# Reshaping a minibinder's interface with ribosomal protein S8

The target is a eukaryotic ribosomal protein S8, a component of the small ribosomal subunit. The site combines a strand surface, where hydrophobic side chains lie beside lysines, with a neighbouring helix bearing a tryptophan and two aspartates.

Target sequence: MKNTLWNISADLKNSQISRRNFMYQQKTKLIIAFLDILWDEGFILGYKIYSADSNILKIFLKYKNGNPVINSVKPISKPSQQIYYSVSQLWKLDSKKNLIILTTSKGLMTVNECKRAQIGGKPLFIIR

Starting binder, 64 residues in three helices: MTLEEKLKALIELWDEYDQFLEENAGPEGDAASDAYTQKFIVRLEEMKKDKELFRAYKEWVKNN

The predicted pose of the binder on its target:
């Protein structure tokens, strides 16, 4: 989980700076879960399997009025330093301007999903 | 249209967009015209509003 998500966050940033219409990433269950959240939240257009034999995804990037929809993807902490947030603590986070993604007992979830499910988790990324 | 028919149409739309990028954006995807990509983006985002279809497409991608 540690290197894979940090790599895709750097790749997303670099691809958006270069104004690319798509990028490639290794297909893993963790990457798919992450991309599903970005897709649901409107930060990417989507993805498809580019090569099933090599487990490669093709990710279609999104721009609005010529500007990247993803402005930044920031890891919150090192994997060994992730801190658990309870539901009450999640309500204190500003999620209106930021998409905050957590790891939970149910997998990757957004702050809003955690609030609805009334479970806590460990924040991983802030996306704006 | 049935869900299966809608799903096939969405798969075809993605293939069309992928082919368009292959022809216009270069091997790294950096040359496509904004005008043409917006045409596909609008259509793709409209189909995403059908939540049942959107979920079915995501499952299809994972298995295909």
């Amino acid at each position: 989980m540690k290197n894979t998500l940090w790599n895709i966050s750097a790749d997303l940033k670099n691809s958006q700076i270069s104004r690319r219409n798509f990028m490639y990433q290794q297909k893993t269950k963790l990457i798919i879960a992450f991309l599903d959240i970005l897709w649901d939240e409107g930060f990417i257009l989507g993805y498809k399997i580019y090569s099933a034999d090599s487990n490669i995804l093709k990710i279609f990037l999104k721009y609005k009025n010529g500007n990247p929809v993803i402005n930044s993807v920031k890891p919150i902490s090192k994997p060994s330093q992730q801190i658990y947030y309870s539901v009450s603590q999640l309500w204190k986070l500003d999620s209106k301007k930021n998409l905050i993604i957590l790891t939970t007992s149910k997998g990757l979830m957004t702050v809003n999903e955690c609030k609805r499910a009334q479970i806590g988790g460990k924040p991983l990324f802030i996306i704006r | 249209m049935t869900l299966e028919e809608k799903l096939k149409a969405l798969i075809e739309l993605w293939d069309e967009y992928d082919q368009f990028l292959e022809e216009n954006a270069g091997p790294e995807g950096d040359a496509a015209s904004d005008a043409y990509t917006q045409k596909f983006i609008v259509r793709l985002e409209e189909m995403k509003k059908d939540k049942e279809l959107f979920r079915a497409y995501k499952e299809w991608v994972k298995n295909n």

All structures here are models, and every binding outcome is a prediction drawn from them, not a measurement.

At the outset, binder helix 1 lays W14, Y17 and L21 around target F60, while its acidic residues pair with target K48 and K58. Helix 2 reaches target N21 and L45, and helix 3 covers the region around target W39. Each mutant is built on, and compared with, the best design so far, called the incumbent.

## 1. Y17->I/K58->Y

Predicted binding is essentially unchanged, so the starting design stays. In helix 1, isoleucine keeps the tyrosine's contact with target F60 but no longer reaches target L45. In helix 3, the new Y58 trades a salt bridge to target D40 for packing against target I32. Binder D34 also picks up contacts with target K64 and N65, so gains and losses may cancel.

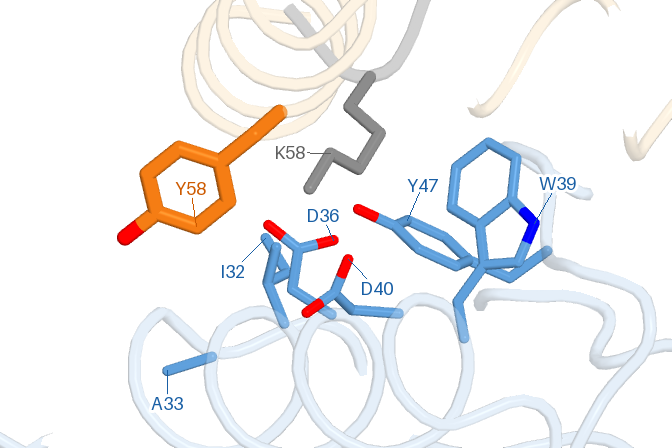
K58->Y, with the old side chain gray, the new one orange, and target residues including I32, D36 and D40 blue. These views use one predicted model apiece and draw its polar contacts as dashes; the text counts only contacts that most of the models share.

## 2. D18->Y/N64->F

This mutant comes out behind in the prediction and is dropped. Binder D18, in helix 1, had bridged target K48 and K58 while resting on F60, whereas the binder's terminal N64 only grazed target I49. The mutant cannot be placed on the target with confidence, so its contacts are unknown. Losing the carboxylate between two lysines is the likelier cause, though the replacements are not separated.

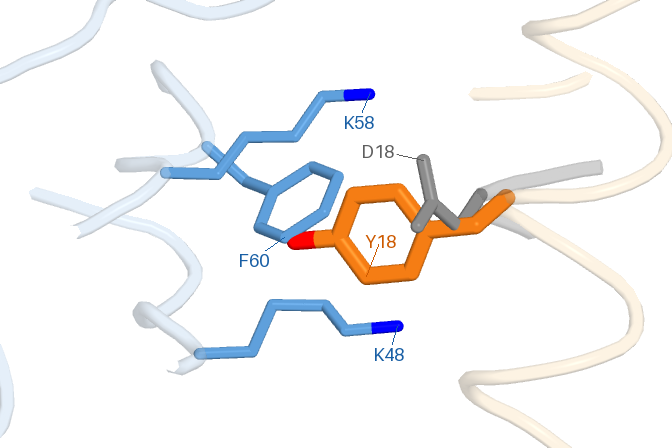
D18->Y, with the mutant laid onto the incumbent's pose beside target K48, K58 and F60.

## 3. Y17->R/F54->L

The pair scores level with the incumbent and is not kept. Arginine, like isoleucine before it, holds target F60 and lets go of target L45. Leucine in helix 3 still lies against target W39, although binder K48 loses its hydrogen bond to that residue's backbone. Neither aromatic ring appears indispensable.

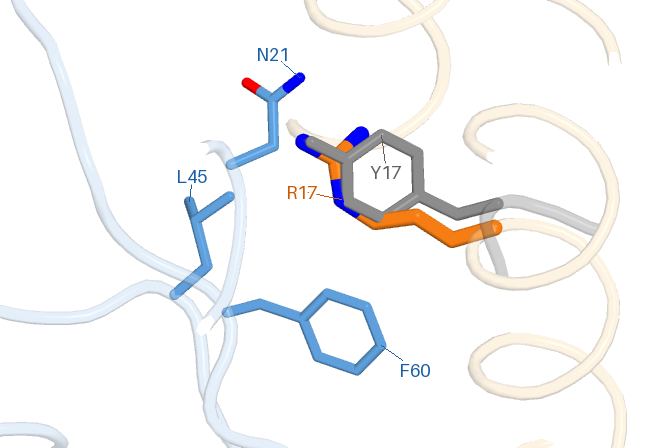
Y17->R near target N21, L45 and F60.

## 4. L21->Y

Computed binding holds steady, and leucine stays. From helix 1 it touches target N21, F22 and F60. Tyrosine keeps the first two and adds a hydrogen bond to target N21, but leaves F60. The new polar contact may simply repay the lost hydrophobic one.

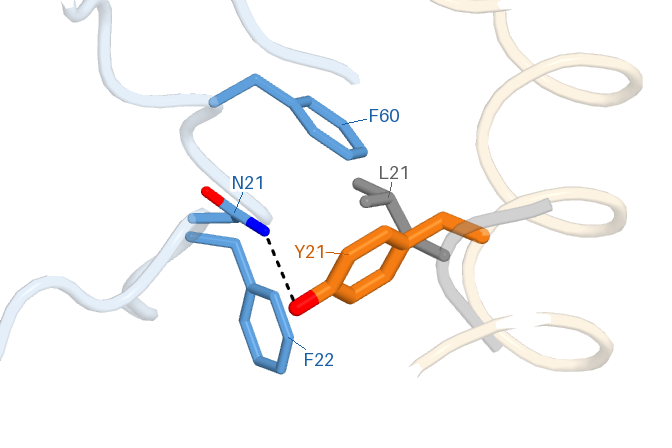
L21->Y beside target N21, F22 and F60.

## 5. A31->F/F54->I

Predicted binding is far stronger, and this mutant becomes the incumbent. The contacts do not explain the gain. Position 31, in helix 2, only brushes target N21 with either side chain. Isoleucine at 54 touches target W39 more lightly than phenylalanine did, and binder K48 loses its hydrogen bond to the target W39 backbone. A better-seated helical bundle is conceivable, but neither replacement can be credited alone.

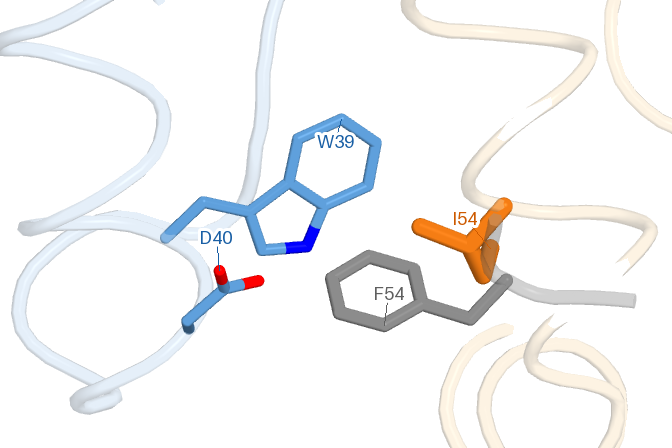
F54->I next to target W39 and D40.

## 6. E22->R

Reversing this helix 1 charge makes no appreciable difference to the prediction, and the incumbent stands. The glutamate formed a salt bridge with target K58, and arginine instead puts a positive charge near that lysine. Meanwhile binder D30 and K48 gain hydrogen bonds to target N21 and W39, respectively. Either these compensate or the original bridge contributes little.

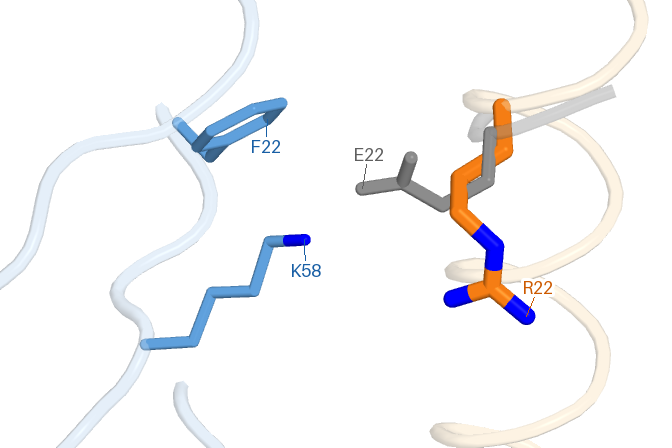
E22->R with target F22 and K58.

## 7. D18->E/L21->F

By the model, this mutant is less likely to bind, and it is set aside. Glutamate preserves both salt bridges to target K48 and K58, while phenylalanine at 21 keeps target N21 but loses F60. Over in helix 3, binder Y57 comes off target Y47 and binder V61 off target I49. The larger helix 1 side chains may shift the whole binder, though either could be responsible.

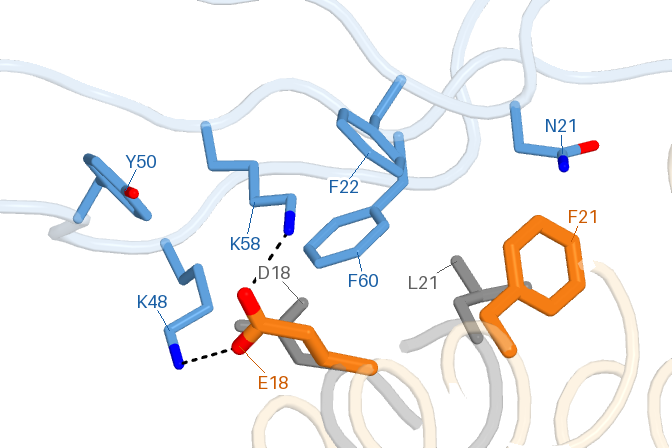
D18->E/L21->F among target N21, F22, K48, K58 and F60.

## 8. W14->F/K58->A

The prediction is about even, so the pair is not carried forward. In helix 1, the smaller ring keeps target G46 and F60, gives up L45 and K48, and reaches target W39, while binder F40 settles against target L45. Alanine at 58 loses the lysine's packing on target D36 and W39 and its salt bridge to D40, although binder K51 now pairs with that aspartate.

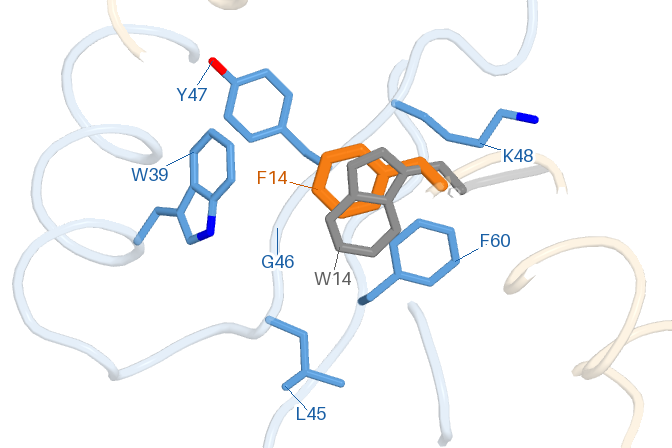
W14->F amid target W39, L45, G46, K48 and F60.

## 9. E28->Y

This replacement scores alongside the incumbent, which remains in place. The helix 2 glutamate had paired with target R20, and tyrosine merely skims target R19 and R20. That salt bridge seems dispensable, as ion pairs at the wet edge of an interface often are.

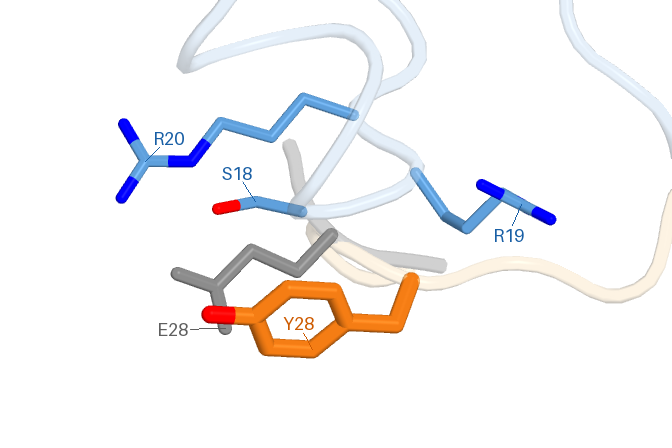
E28->Y near target S18, R19 and R20.

## 10. W14->F

Computed binding goes up, giving a new incumbent. Phenylalanine again exchanges target L45 and K48 for W39 while staying on G46 and F60. Binder F40 gains target L45, though binder V61 slips off target I49. Glycine leaves a shallow hollow in a strand surface, and the smaller ring may fit there while letting helix 2 close in.

Mutant 8 differs from this one only by K58->A. That truncation therefore appears to have cancelled the benefit, which argues for the binder's lysine over alanine.

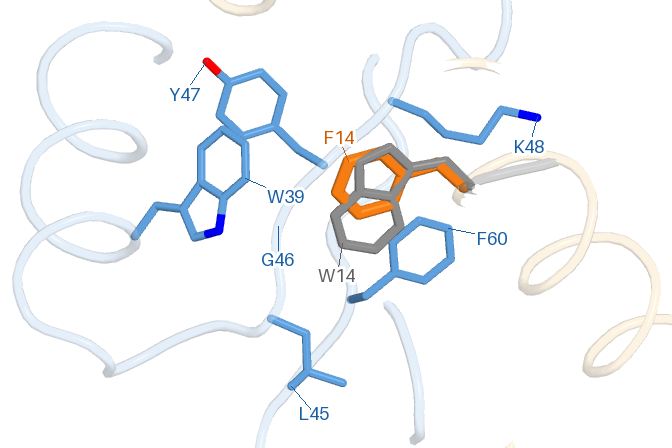
W14->F with target W39, L45, G46, Y47 and F60.

## 11. D18->W/A32->R

The mutant scores below the incumbent and is discarded. Tryptophan lies against target Y50, K58 and F60 but cannot make the aspartate's salt bridges. In helix 2, R32 stays on target Y63 and bonds to the backbone of target R19, in place of alanine's backbone bond to target N21. Fresh contacts from binder F14, D15 and P27 do not rescue it. The lost charge is a plausible cause, although R32 may share the blame.

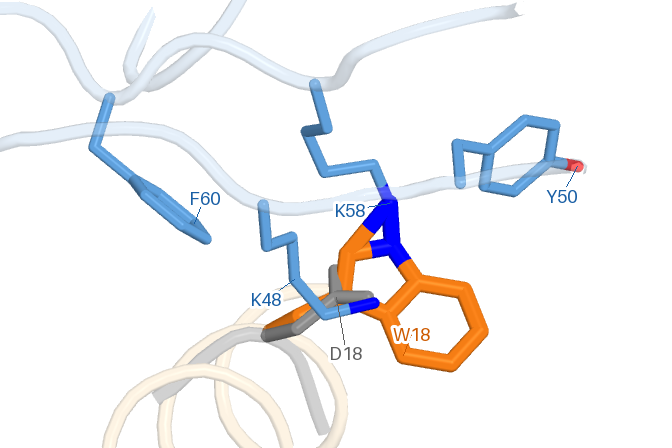
D18->W against target K48, Y50, K58 and F60.

## 12. F40->W

Predicted binding hardly moves, and phenylalanine is retained. It had rested on target L45 from helix 2, whereas the bulkier tryptophan finds no lasting contact. Polar interactions appear elsewhere, including salt bridges from binder E28 to target R20 and binder E45 to target K62, and may offset the loss.

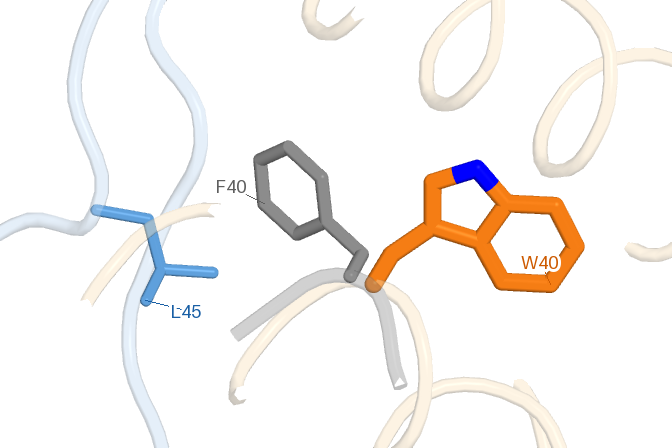
F40->W beside target L45.

## 13. L44->F

The mutant comes out neither ahead nor behind in the prediction and is not adopted. This helix 2 leucine sits at the fringe of target W39 and L45, and phenylalanine only grazes the latter. Binder E45 and K48 gain contacts, but binder E22 loses its salt bridge and F40 leaves target L45. The added bulk seems to rearrange the interface without improving it.

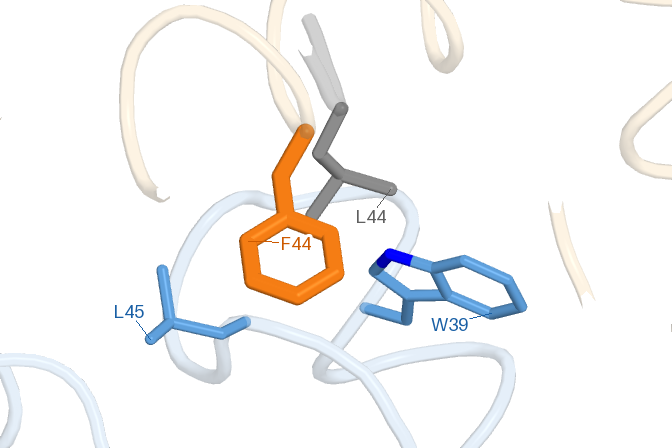
L44->F near target W39 and L45.

## 14. F31->A/S33->I

This pair comes out ahead in the prediction and takes over as incumbent. Restoring alanine at 31 removes a backbone hydrogen bond to target N21. Isoleucine at 33 just reaches that same residue, where serine had no stable contact. Such slight contacts do not account for the gain. Alanine favors helices and isoleucine adds nonpolar surface, so the effect could lie within helix 2. Evidently this design can do without the F31 introduced in mutant 5.

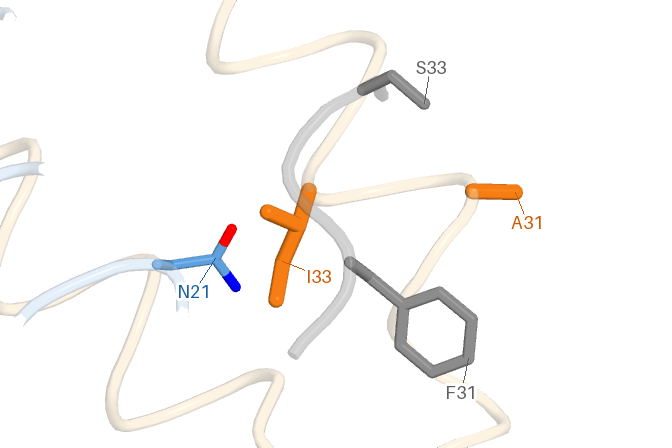
F31->A/S33->I near target N21, with the old binder laid onto the new pose.

## 15. F14->L/W60->Y

By the model, binding is about as likely as before, and the incumbent holds. Leucine at 14 keeps target F60 but loses W39 and G46, while binder K48 moves against target W39. In helix 3, tyrosine covers target I49 as tryptophan did. At least in this combination, position 14 tolerates a hydrophobic side chain without a ring.

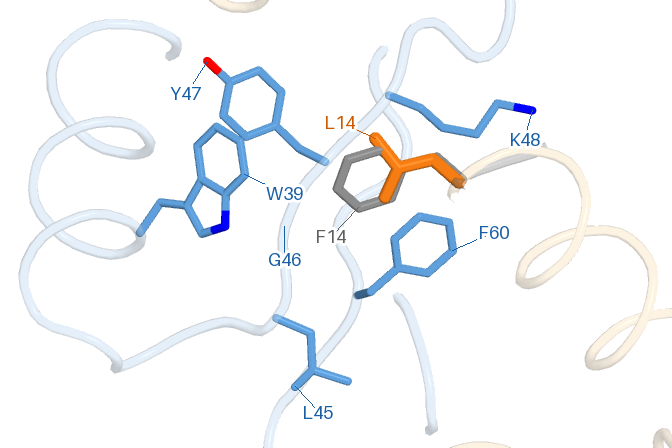
F14->L among target W39, L45, G46 and F60.

## 16. L21->I/F40->L

Computed binding stays much the same, and neither replacement is kept. Isoleucine retains target N21 and F60 and adds F22, while leucine at 40 makes only glancing contact with target L45. Binder K48 gains packing and a hydrogen bond at target W39. These modest exchanges plausibly balance.

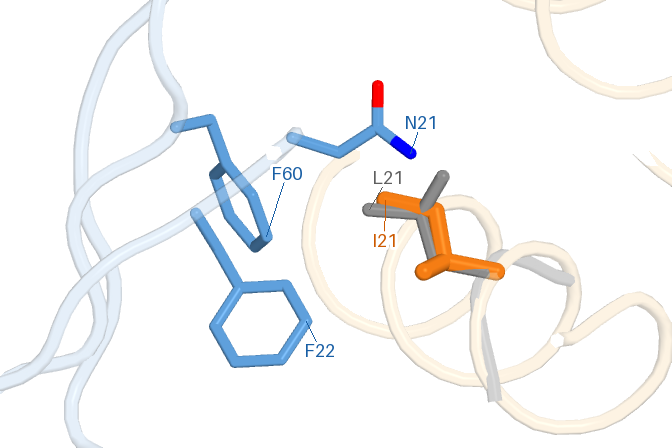
L21->I next to target N21, F22 and F60.

## What the target wants from a binder

The best design is mutant 14, which carries W14->F/S33->I/F54->I relative to the start and has far stronger predicted binding, with a confidently modelled interface.

Final sequence: MTLEEKLKALIELFDEYDQFLEENAGPEGDAAIDAYTQKFIVRLEEMKKDKELIRAYKEWVKNN

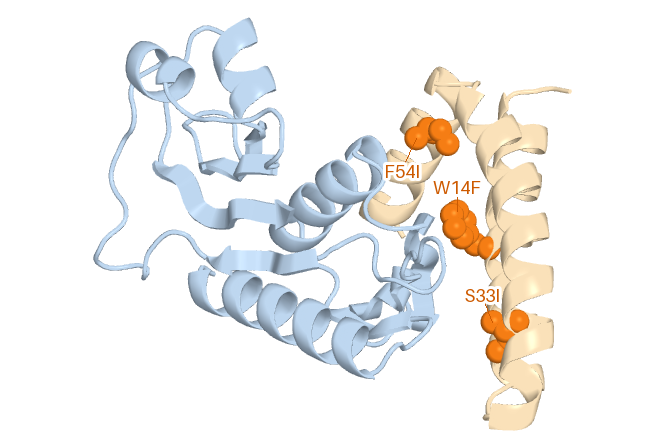
The final complex, with the target pale blue, the binder pale orange, and side chains that differ from the start as orange spheres.

On the strand surface, the predictions favor hydrophobic cover with acidic residues alongside. Binder F14, Y17 and L21 surround target F60, while binder F40 and I41 cover target L45. At binder position 14, phenylalanine does better than tryptophan, and leucine appears tolerated. Binder D15, D18 and E22 meet target K48 and K58. The short aspartate at 18, which bridges both lysines, looks the one to preserve: every mutant that changes it falls behind, though each carries a second replacement. Binder E22 and E28 are more forgiving.

On the helical side, binder I54, Y57 and K58 gather around target W39, and the long, positive K58 also pairs with target D40. Binder W60 and V61 extend the packing to target I49 and Y47. Isoleucines at binder positions 33 and 54 belong to favored designs, but both arrive in double mutants and their contacts do not explain the gains.

The predictions argue against a large aromatic at binder position 18, enlarging 18 and 21 together, or trimming 58 to alanine. They offer no reward for extra bulk at 21, 40 or 44, where the existing hydrophobic side chains appear sufficient.